# Redesigning the interface of a minibinder for a DUF6265 protein

The target was a DUF6265 domain-containing protein from Sphingomonadales: MHRQYWIASTACMALALPASAQESDLGWLVGKWCTEKSEAARTTTCETWTPIGNGVMRGLGKTLHERYITIDEQMEIRRDGEGFVLHSEPIRQKPTNFFARGVQPAMAVRFENRAHDYPQVVRYWREGDMLMAEISLADGSKPRRWTYRREPVPE

The starting minibinder had 89 residues: MTVEELVEKARELLIEAGVPEEEREEFLELLRKLAREFEEGKITARKLRWLVTVYFWEAIRSSKKGRSIFARMNKYLNKFVKDVEKAKQ

Computed backbone of the complex, before any changes:
């Protein structure tokens, strides 16, 4: 009994988690993410999120039409205490900040601004290989959701 | 740092990232255009940083060294912005 307990406690295994393996807090969001082409609208929506550079993750929302691309939204995420601030600049709309207070769940983040008319909540989370994005009112009503897949990297 | 010096630093990073020549030159032409527009006061430092970092990341995201390359690009871009802002004071 005593020998089995000491062997099982293998405290040395903690050395297998180097600091570099605990990457940026929203590293799971980094990438270029696109929806499936919509046959009804004949468009694809994409979001790109950069790694942190100079304390900022930068985001770009765009819509791919058959013959042209439109930029829909410029975004930035910064650390704010133990949480984050999302700065959103939709094209032709006033910039708005949304706040993710405190520590966020794994592979998920919820930004809120109850003073904004709509949306009041912006959520991102992972489901397997997919990135989910959703906007809504604070009570979860009037949801609009995007399901993204990671765009293949050039070979 | 001049526009052309920034462009050449970015070229070196894109080569290190293994970005094919056609994609490299496409990004570099965009970078040169945006950097000159910033020097001319046609766009803000914020817009320059936002566009350059997003499109640079899109070009290099497949590289195993992508994050370190991205960090170095941000360093060059910061120096360029600071140099231009000082020249206008």
């Amino acid at each position: 009994m005593h020998r089995q307990y000491w062997i099982a406690s293998t405290a040395c295994m903690a050395l297998a988690l180097p600091a570099s393996a605990q990457e940026s807090d929203l590293g799971w969001l980094v990438g270029k993410w696109c929806t499936e082409k919509s046959e009804a609208a004949r468009t694809t929506t994409c979001e790109t999120w950069t790694p942190i550079g100079n304390g900022v993750m930068r985001g770009l929302g765009k819509t791919l039409h058959e013959r042209y691309i439109t930029i829909d939204e410029q975004m930035e995420i910064r650390r704010d205490g133990e949480g984050f601030v999302l700065h959103s600049e939709p094209i032709r709309q006033k910039p708005t900040n949304f706040f993710a207070r405190g520590v966020q769940p794994a592979m998920a983040v919820r930004f809120e601004n109850r003073a904004h008319d709509y949306p009041q909540v912006v959520r991102y989370w992972r489901e397997g290989d997919m990135l989910m994005a959703e906007i809504s009112l604070a009570d979860g009503s009037k949801p609009r959701r995007w399901t993204y897949r990671r765009e293949p990297v050039p070979e | 740092m001049t526009v052309e010096e920034l462009v050449e630093k970015a070229r070196e990073l894109l080569i290190e990232a293994g970005v094919p020549e056609e994609e490299r030159e496409e990004f570099l032409e965009l970078l040169r255009k945006l950097a000159r527009e910033f020097e001319e006061g046609k766009i803000t430092a914020r817009k320059l940083r936002w566009l350059v970092t997003v499109y640079f990341w899109e070009a290099i995201r497949s590289s195993k060294k992508g994050r370190s390359i991205f960090a170095r690009m941000n360093k060059y871009l910061n120096k360029f912005v600071k140099d231009v802002e000082k020249a206008k004071q």

The site lay mainly across the target's strands and adjoining loops. Target Val30, Thr48, Thr50, Pro51 and Leu60 offered surfaces for packing, while its Lys32, Arg58 and Lys62 supplied positive charge and its Glu76 and Glu89 negative charge. The binder met this site chiefly with its third helix, through Arg46, Trp50, Val54, Trp57, Glu58 and Arg61. Its fourth helix added Arg67, Phe70 and Asn78.

All structures and effects on binding were computed, so they are plausible estimates rather than measurements. Each design made one swap in the incumbent, the best binder up to that point, and was compared with it.

## 1. Arginine in place of Lys47

Arginine in place of Lys47, on the binder's third helix, was predicted to improve binding. The lysine had made no consistent contact with the target, whereas the arginine just reached target Gln74. Its broad guanidinium group may have offered the glutamine's amide a better partner, although so light a contact was thin evidence for a mechanism. This design became the incumbent.

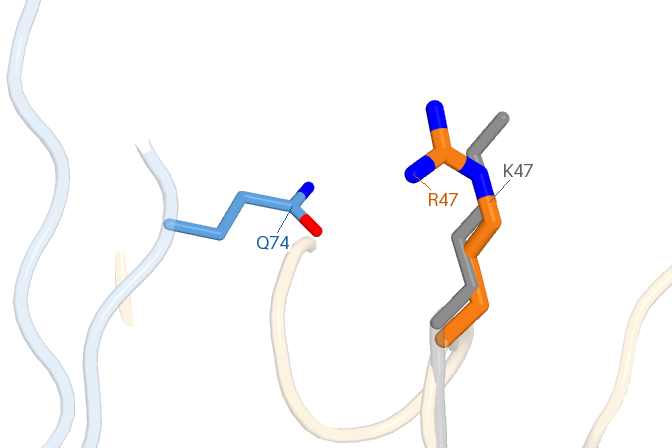
Arginine in place of binder Lys47 near target Gln74, with the old side chain gray, the new one orange and the target residue blue. These views use one predicted model apiece and draw its polar contacts as dashes; only those that persist from model to model count as bonds in the text.

## 2. Glutamine in place of Glu58

Glutamine in place of the binder's Glu58 brought a large predicted loss. From the third helix, the glutamate had formed salt bridges with target Lys32 and Lys62, hydrogen-bonded to target Thr48 and packed against Lys32 and Thr48. The variant could not be placed reliably on the target. Because glutamine has nearly the same shape but no charge, the result suggested that a negative charge mattered beside these lysines. Glu58 stayed.

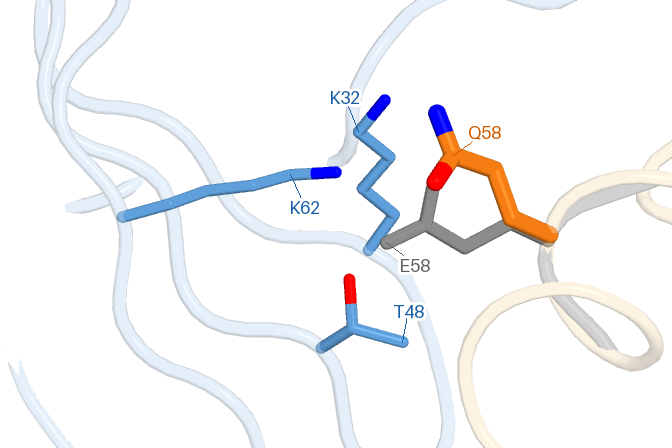
Glutamine in place of binder Glu58, overlaid on the incumbent's pose, with target Lys32, Thr48 and Lys62.

## 3. Histidine in place of Tyr55

With histidine in place of Tyr55, also on the third helix, the binder was predicted to bind worse. The tyrosine had rested against target Leu60, but the histidine only grazed target Leu60 and Lys62. The smaller, more polar ring probably covered the leucine less well, and the swap was discarded.

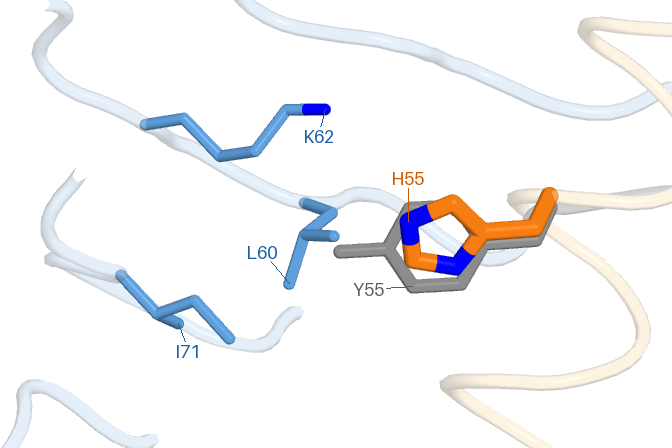
Histidine in place of binder Tyr55, with target Leu60, Lys62 and Ile71.

## 4. Tyrosine in place of Trp50

Tyrosine in place of the binder's Trp50 left predicted binding about the same. Both residues lay against target Arg58 and Gln74 and hydrogen-bonded to the backbone of target Gly59, so either polar aromatic seemed able to fill the role.

Changes elsewhere were mixed. Binder Arg47 gained a hydrogen bond to target Gln74, and binder Arg67 met target Val30. However, binder Arg46 approached the like charge of target Arg78, and binder Val54 and Glu58 lost some packing. The incumbent kept its tryptophan.

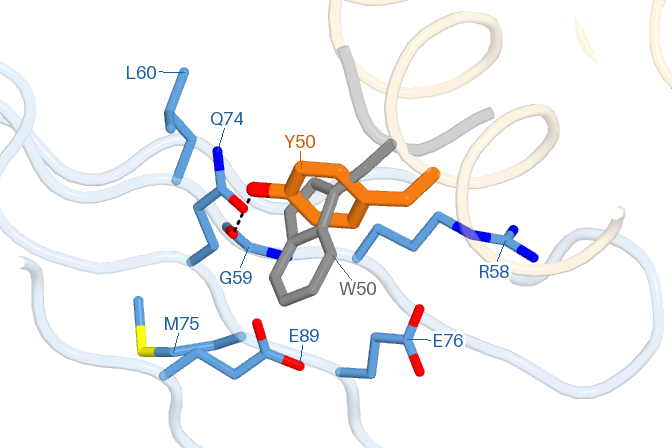
Tyrosine in place of binder Trp50, among target residues including Arg58, Gly59, Leu60 and Gln74.

## 5. Leucine in place of Arg47

Leucine in place of the binder's Arg47 was predicted to impair binding severely. The light contact with target Gln74 disappeared. On the fourth helix, binder Asn78 lost its hydrogen bond to target Asn54, while binder Asn74 settled against target Gly53. A long, positively charged side chain may have suited position 47 better than a hydrophobic one with no steady partner, but the contacts did not explain the size of the loss. Arg47 was retained.

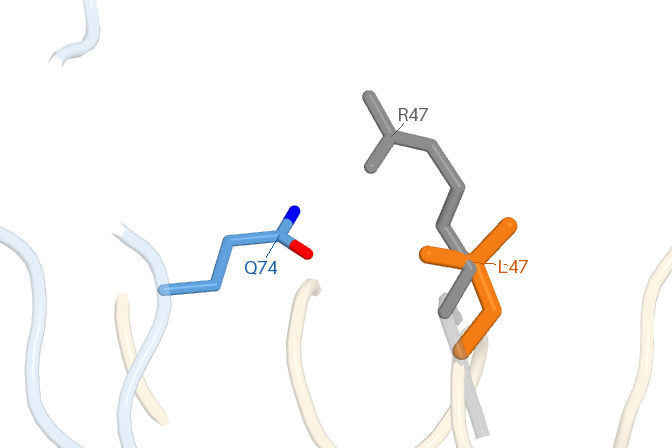
Leucine in place of binder Arg47, with target Gln74.

## 6. Arginine in place of Asn74

A predicted loss followed when arginine took the place of Asn74 on the binder's fourth helix. The asparagine had hydrogen-bonded to Asn54 in a target loop, and the arginine lay against neighboring Gly53 instead. Binder Asn78 also lost its bond to target Asn54, although binder Arg67 gained packing with target Pro51. The longer side chain appeared to unsettle the polar contacts with this loop, and it was not kept.

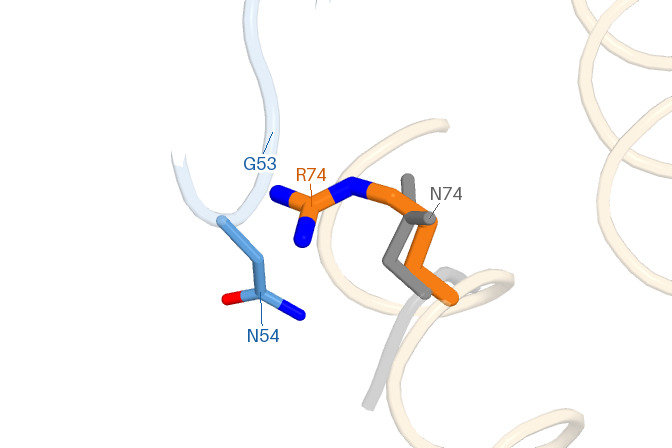
Arginine in place of binder Asn74, with target Gly53 and Asn54.

## 7. Asparagine in place of Glu58

Asparagine in place of the binder's Glu58 was predicted to destabilize the complex greatly. No dependable bound arrangement emerged, so its contacts could not be read. Being neutral and shorter, asparagine was presumably unable to replace the glutamate's salt bridges to target Lys32 and Lys62, in agreement with the glutamine result. The incumbent stood.

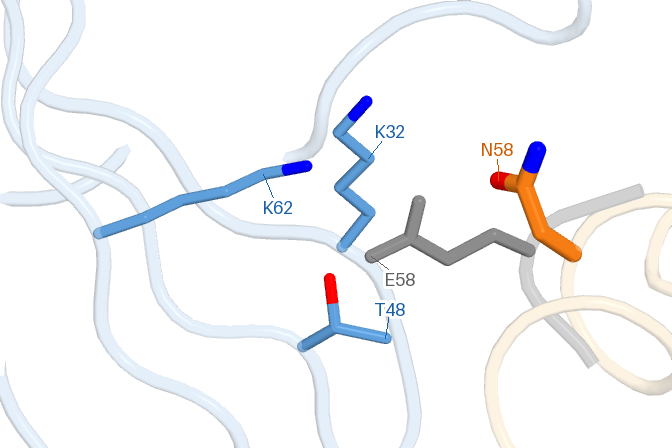
Asparagine in place of binder Glu58, with target Lys32, Thr48 and Lys62.

## 8. Leucine in place of Val54

The design with leucine in place of Val54 was predicted to bind far worse. In the middle of the third helix's binding face, the valine had nestled among target Thr48, Thr50, Arg58 and Leu60. Leucine kept these contacts except that with Arg58, and its neighbors were disturbed. Binder Trp50 lost its hydrogen bond to target Gly59, and binder Glu58 lost its packing and salt bridge with target Lys32. The likely cause was a space too tight for a larger, differently branched side chain. Valine remained.

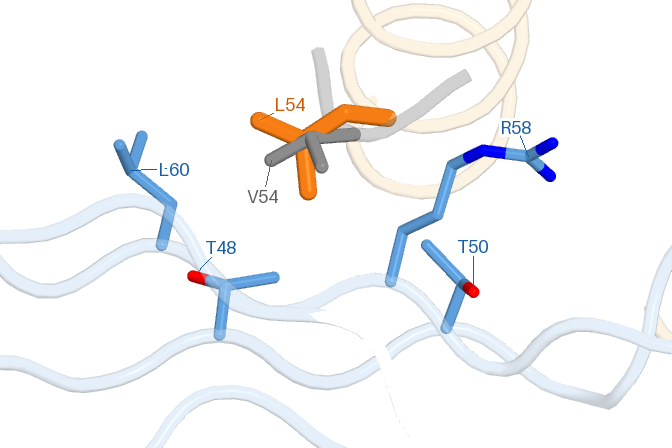
Leucine in place of binder Val54, with target Thr48, Thr50, Arg58 and Leu60.

## 9. Histidine in place of Arg49

Histidine in place of Arg49, on the binder's third helix, gave a predicted gain. Old and new side chains alike only brushed target Asn54 and Arg58, so the contacts offered no clear explanation. One possibility was that histidine, which is mostly neutral, eased repulsion from the target's arginine. The new incumbent carried both Arg47 and His49.

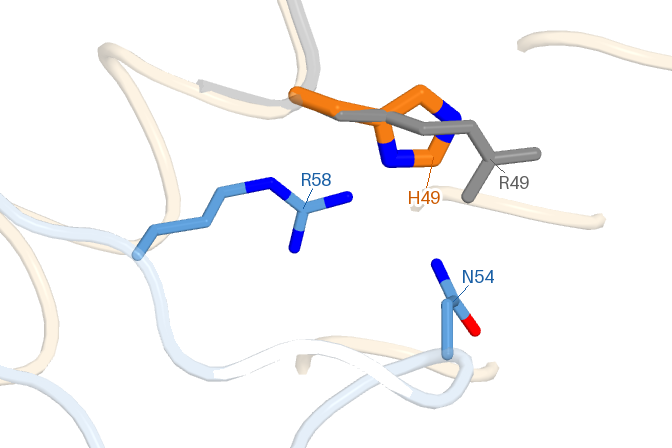
Histidine in place of binder Arg49, with target Asn54 and Arg58.

## 10. Tryptophan in place of Asn74

Tryptophan in place of the binder's Asn74 was predicted to impair binding. In this incumbent the asparagine made only glancing contact with target Gly53, Asn54 and Arg58. The tryptophan packed against them, but binder Asn78 lost its hydrogen bond to target Asn54. As with arginine, added bulk seemed to buy packing at the expense of a useful polar contact, and the swap was dropped.

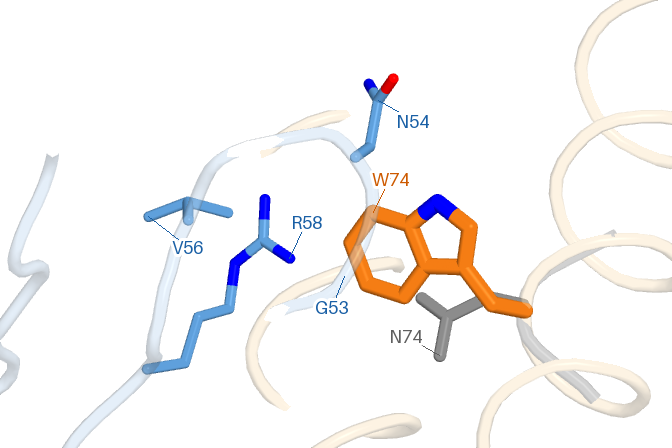
Tryptophan in place of binder Asn74, with target Gly53, Asn54, Val56 and Arg58.

## 11. Aspartate in place of Thr53

Aspartate in place of Thr53, on the binder's third helix, made no appreciable difference to predicted binding. The threonine had skimmed target Thr50 and Arg58. The aspartate packed against that arginine and formed a salt bridge with it, while binder Val54 lost its packing there. This loss, or the cost of stripping water from a carboxylate, may have canceled the benefit of pairing the charges. Thr53 stayed.

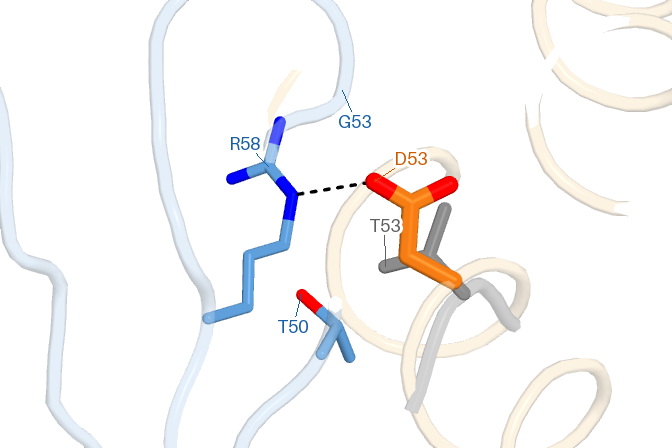
Aspartate in place of binder Thr53, with target Thr50, Gly53 and Arg58.

## 12. Tyrosine in place of Arg67

With tyrosine in place of Arg67, on the fourth helix, the binder was predicted to bind about as well as before. The incumbent's arginine had formed a salt bridge with target Asp25, whereas the tyrosine leaned on target Pro51. Aromatic rings often pack well against proline, and the exchange was apparently an even one. The incumbent was unchanged.

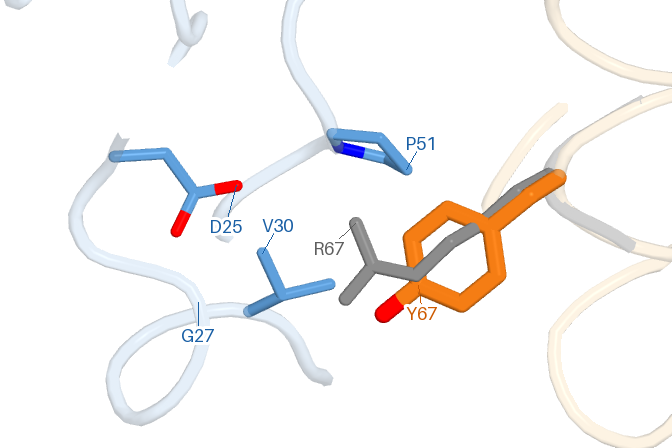
Tyrosine in place of binder Arg67, with target Asp25, Gly27, Val30 and Pro51.

## 13. Glutamine in place of Asn74

Glutamine in place of the binder's Asn74 was predicted to be roughly neutral. Faint contacts with target Gly53, Asn54 and Arg58 gave way to packing against Gly53. Binder Trp50 gained a hydrogen bond to the backbone of target Met75, and binder Thr53 packed against target Thr50 and Arg58. Unlike arginine and tryptophan, glutamine spared the bond from binder Asn78 to target Asn54, which may explain why it was tolerated. It was not carried forward.

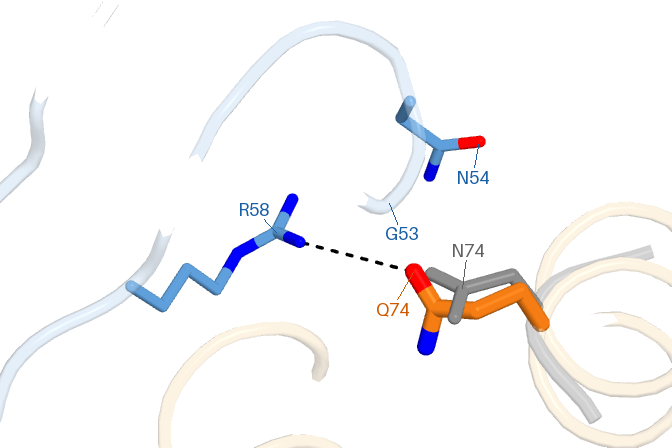
Glutamine in place of binder Asn74, with target Gly53, Asn54 and Arg58.

## 14. Aspartate in place of Glu58

Aspartate in place of the binder's Glu58 produced a large predicted loss. It preserved the salt bridge to target Lys32, but gave up the one to target Lys62, the hydrogen bond to target Thr48 and the glutamate's packing. Aspartate is shorter by one methylene group. Together with the amide swaps, this implied that the position needed both negative charge and reach, and Glu58 was kept.

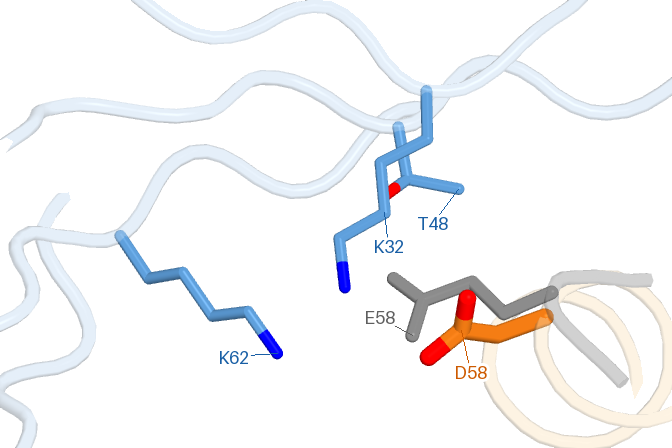
Aspartate in place of binder Glu58, with target Lys32, Thr48 and Lys62.

## 15. Arginine in place of Trp57

Arginine in place of Trp57, on the binder's third helix, was predicted to destabilize the complex severely. The tryptophan had covered target Val30, Thr50 and Pro51 and hydrogen-bonded to the backbone of target Trp49. With arginine, the binder's placement became uncertain. Although arginine also donates hydrogen bonds, a flexible, charged chain was probably a poor substitute for a rigid ring on this largely nonpolar patch. Trp57 remained.

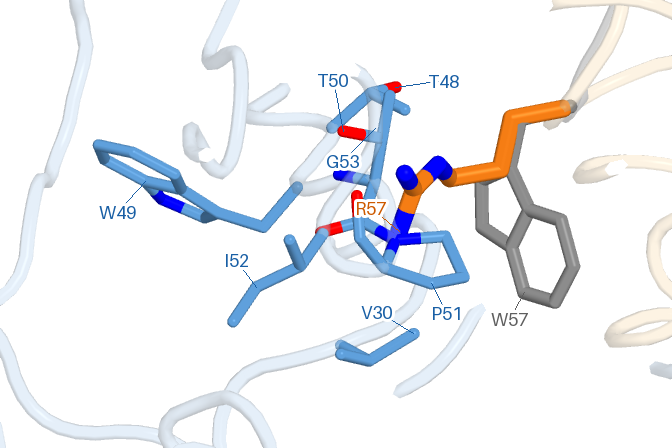
Arginine in place of binder Trp57, overlaid on the incumbent's pose, with target residues including Val30, Trp49, Thr50 and Pro51.

## 16. Serine in place of Arg61

Serine in place of Arg61, at the end of the binder's third helix, was predicted to stabilize the complex. Both residues packed against target Lys32, so removing a positive charge beside that lysine may have helped.

The wider interface also shifted, leaving the cause uncertain. Binder Trp50 moved its hydrogen bond from the backbone of target Gly59 to that of Met75, binder Thr53 bonded to target Arg58, and binder Trp57 gained contact with target Gly31. Meanwhile, binder Val54 lost its packing with target Thr48, and binder Glu58 its salt bridge with target Lys32. Ser61 joined Arg47 and His49 in the incumbent.

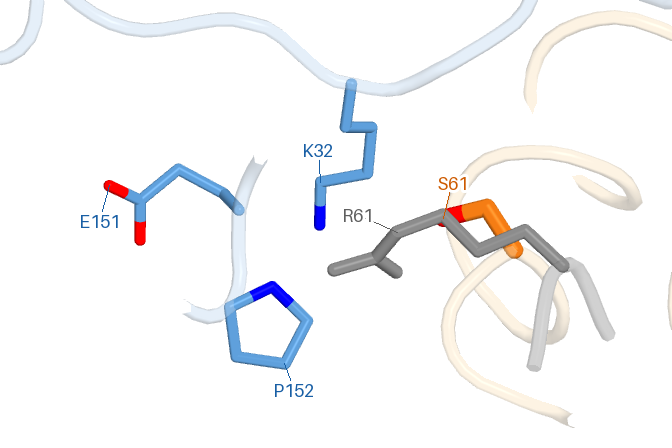
Serine in place of binder Arg61, with target Lys32, Glu151 and Pro152.

## 17. Histidine in place of Phe70

The design with histidine in place of Phe70, on the fourth helix, was predicted to bind worse. Either ring lay against target Thr50 and Pro51, and binder Ser62 merely shifted from target Pro152 to Pro154, so the contacts explained little. The larger, more hydrophobic phenylalanine probably suited this patch better, and it was retained.

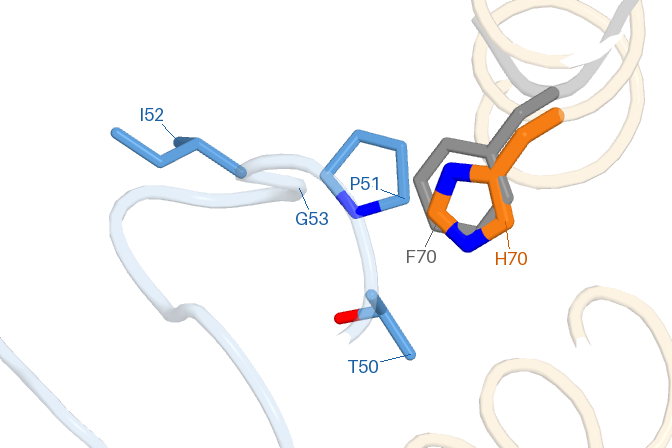
Histidine in place of binder Phe70, with target Thr50, Pro51, Ile52 and Gly53.

## The final design and what the target favored

Design 16 was the best overall, with arginine in place of Lys47, histidine in place of Arg49 and serine in place of Arg61. It was predicted to bind far better than the starting binder, and its interface was modeled with confidence.

Its sequence was: MTVEELVEKARELLIEAGVPEEEREEFLELLRKLAREFEEGKITARRLHWLVTVYFWEAISSSKKGRSIFARMNKYLNKFVKDVEKAKQ

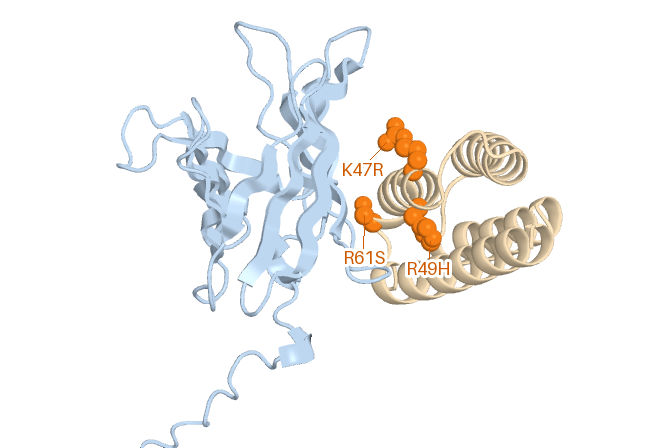
The final complex, with the target pale blue, the binder pale orange and the binder's changed side chains, Arg47, His49 and Ser61, as orange spheres.

The predictions favored preserving the center of the third helix. Binder position 54 called for a compact valine against target Arg58 and Leu60. Position 57 called for tryptophan, covering target Val30, Thr50 and Pro51 and bonding to the backbone of Trp49. Position 58 called for glutamate, with the charge and length to engage target Lys62 and Thr48. Its salt bridge to target Lys32 appeared dispensable, since the best design lacked it.

Around this center, the predictions preferred binder Tyr55 and Phe70 to histidine and accepted tryptophan or tyrosine at position 50. They also tolerated aspartate at 53 and tyrosine at 67. Binder Arg46 paired with target Glu76 and Glu89 in both the starting and final designs, but was never varied. At binder position 74, an amide fared better than a bulky residue, possibly because it let Asn78 keep its bond to target Asn54.

The predicted gains came from the binder's more lightly engaged positions: arginine at 47 near target Gln74, and largely uncharged residues at 49 and 61 near target Arg58 and Lys32. The predictions thus favored tuning these edges while avoiding leucine at 47, extra bulk at 54 or 74, loss of the ring at 57, and a shortened or neutral side chain at 58.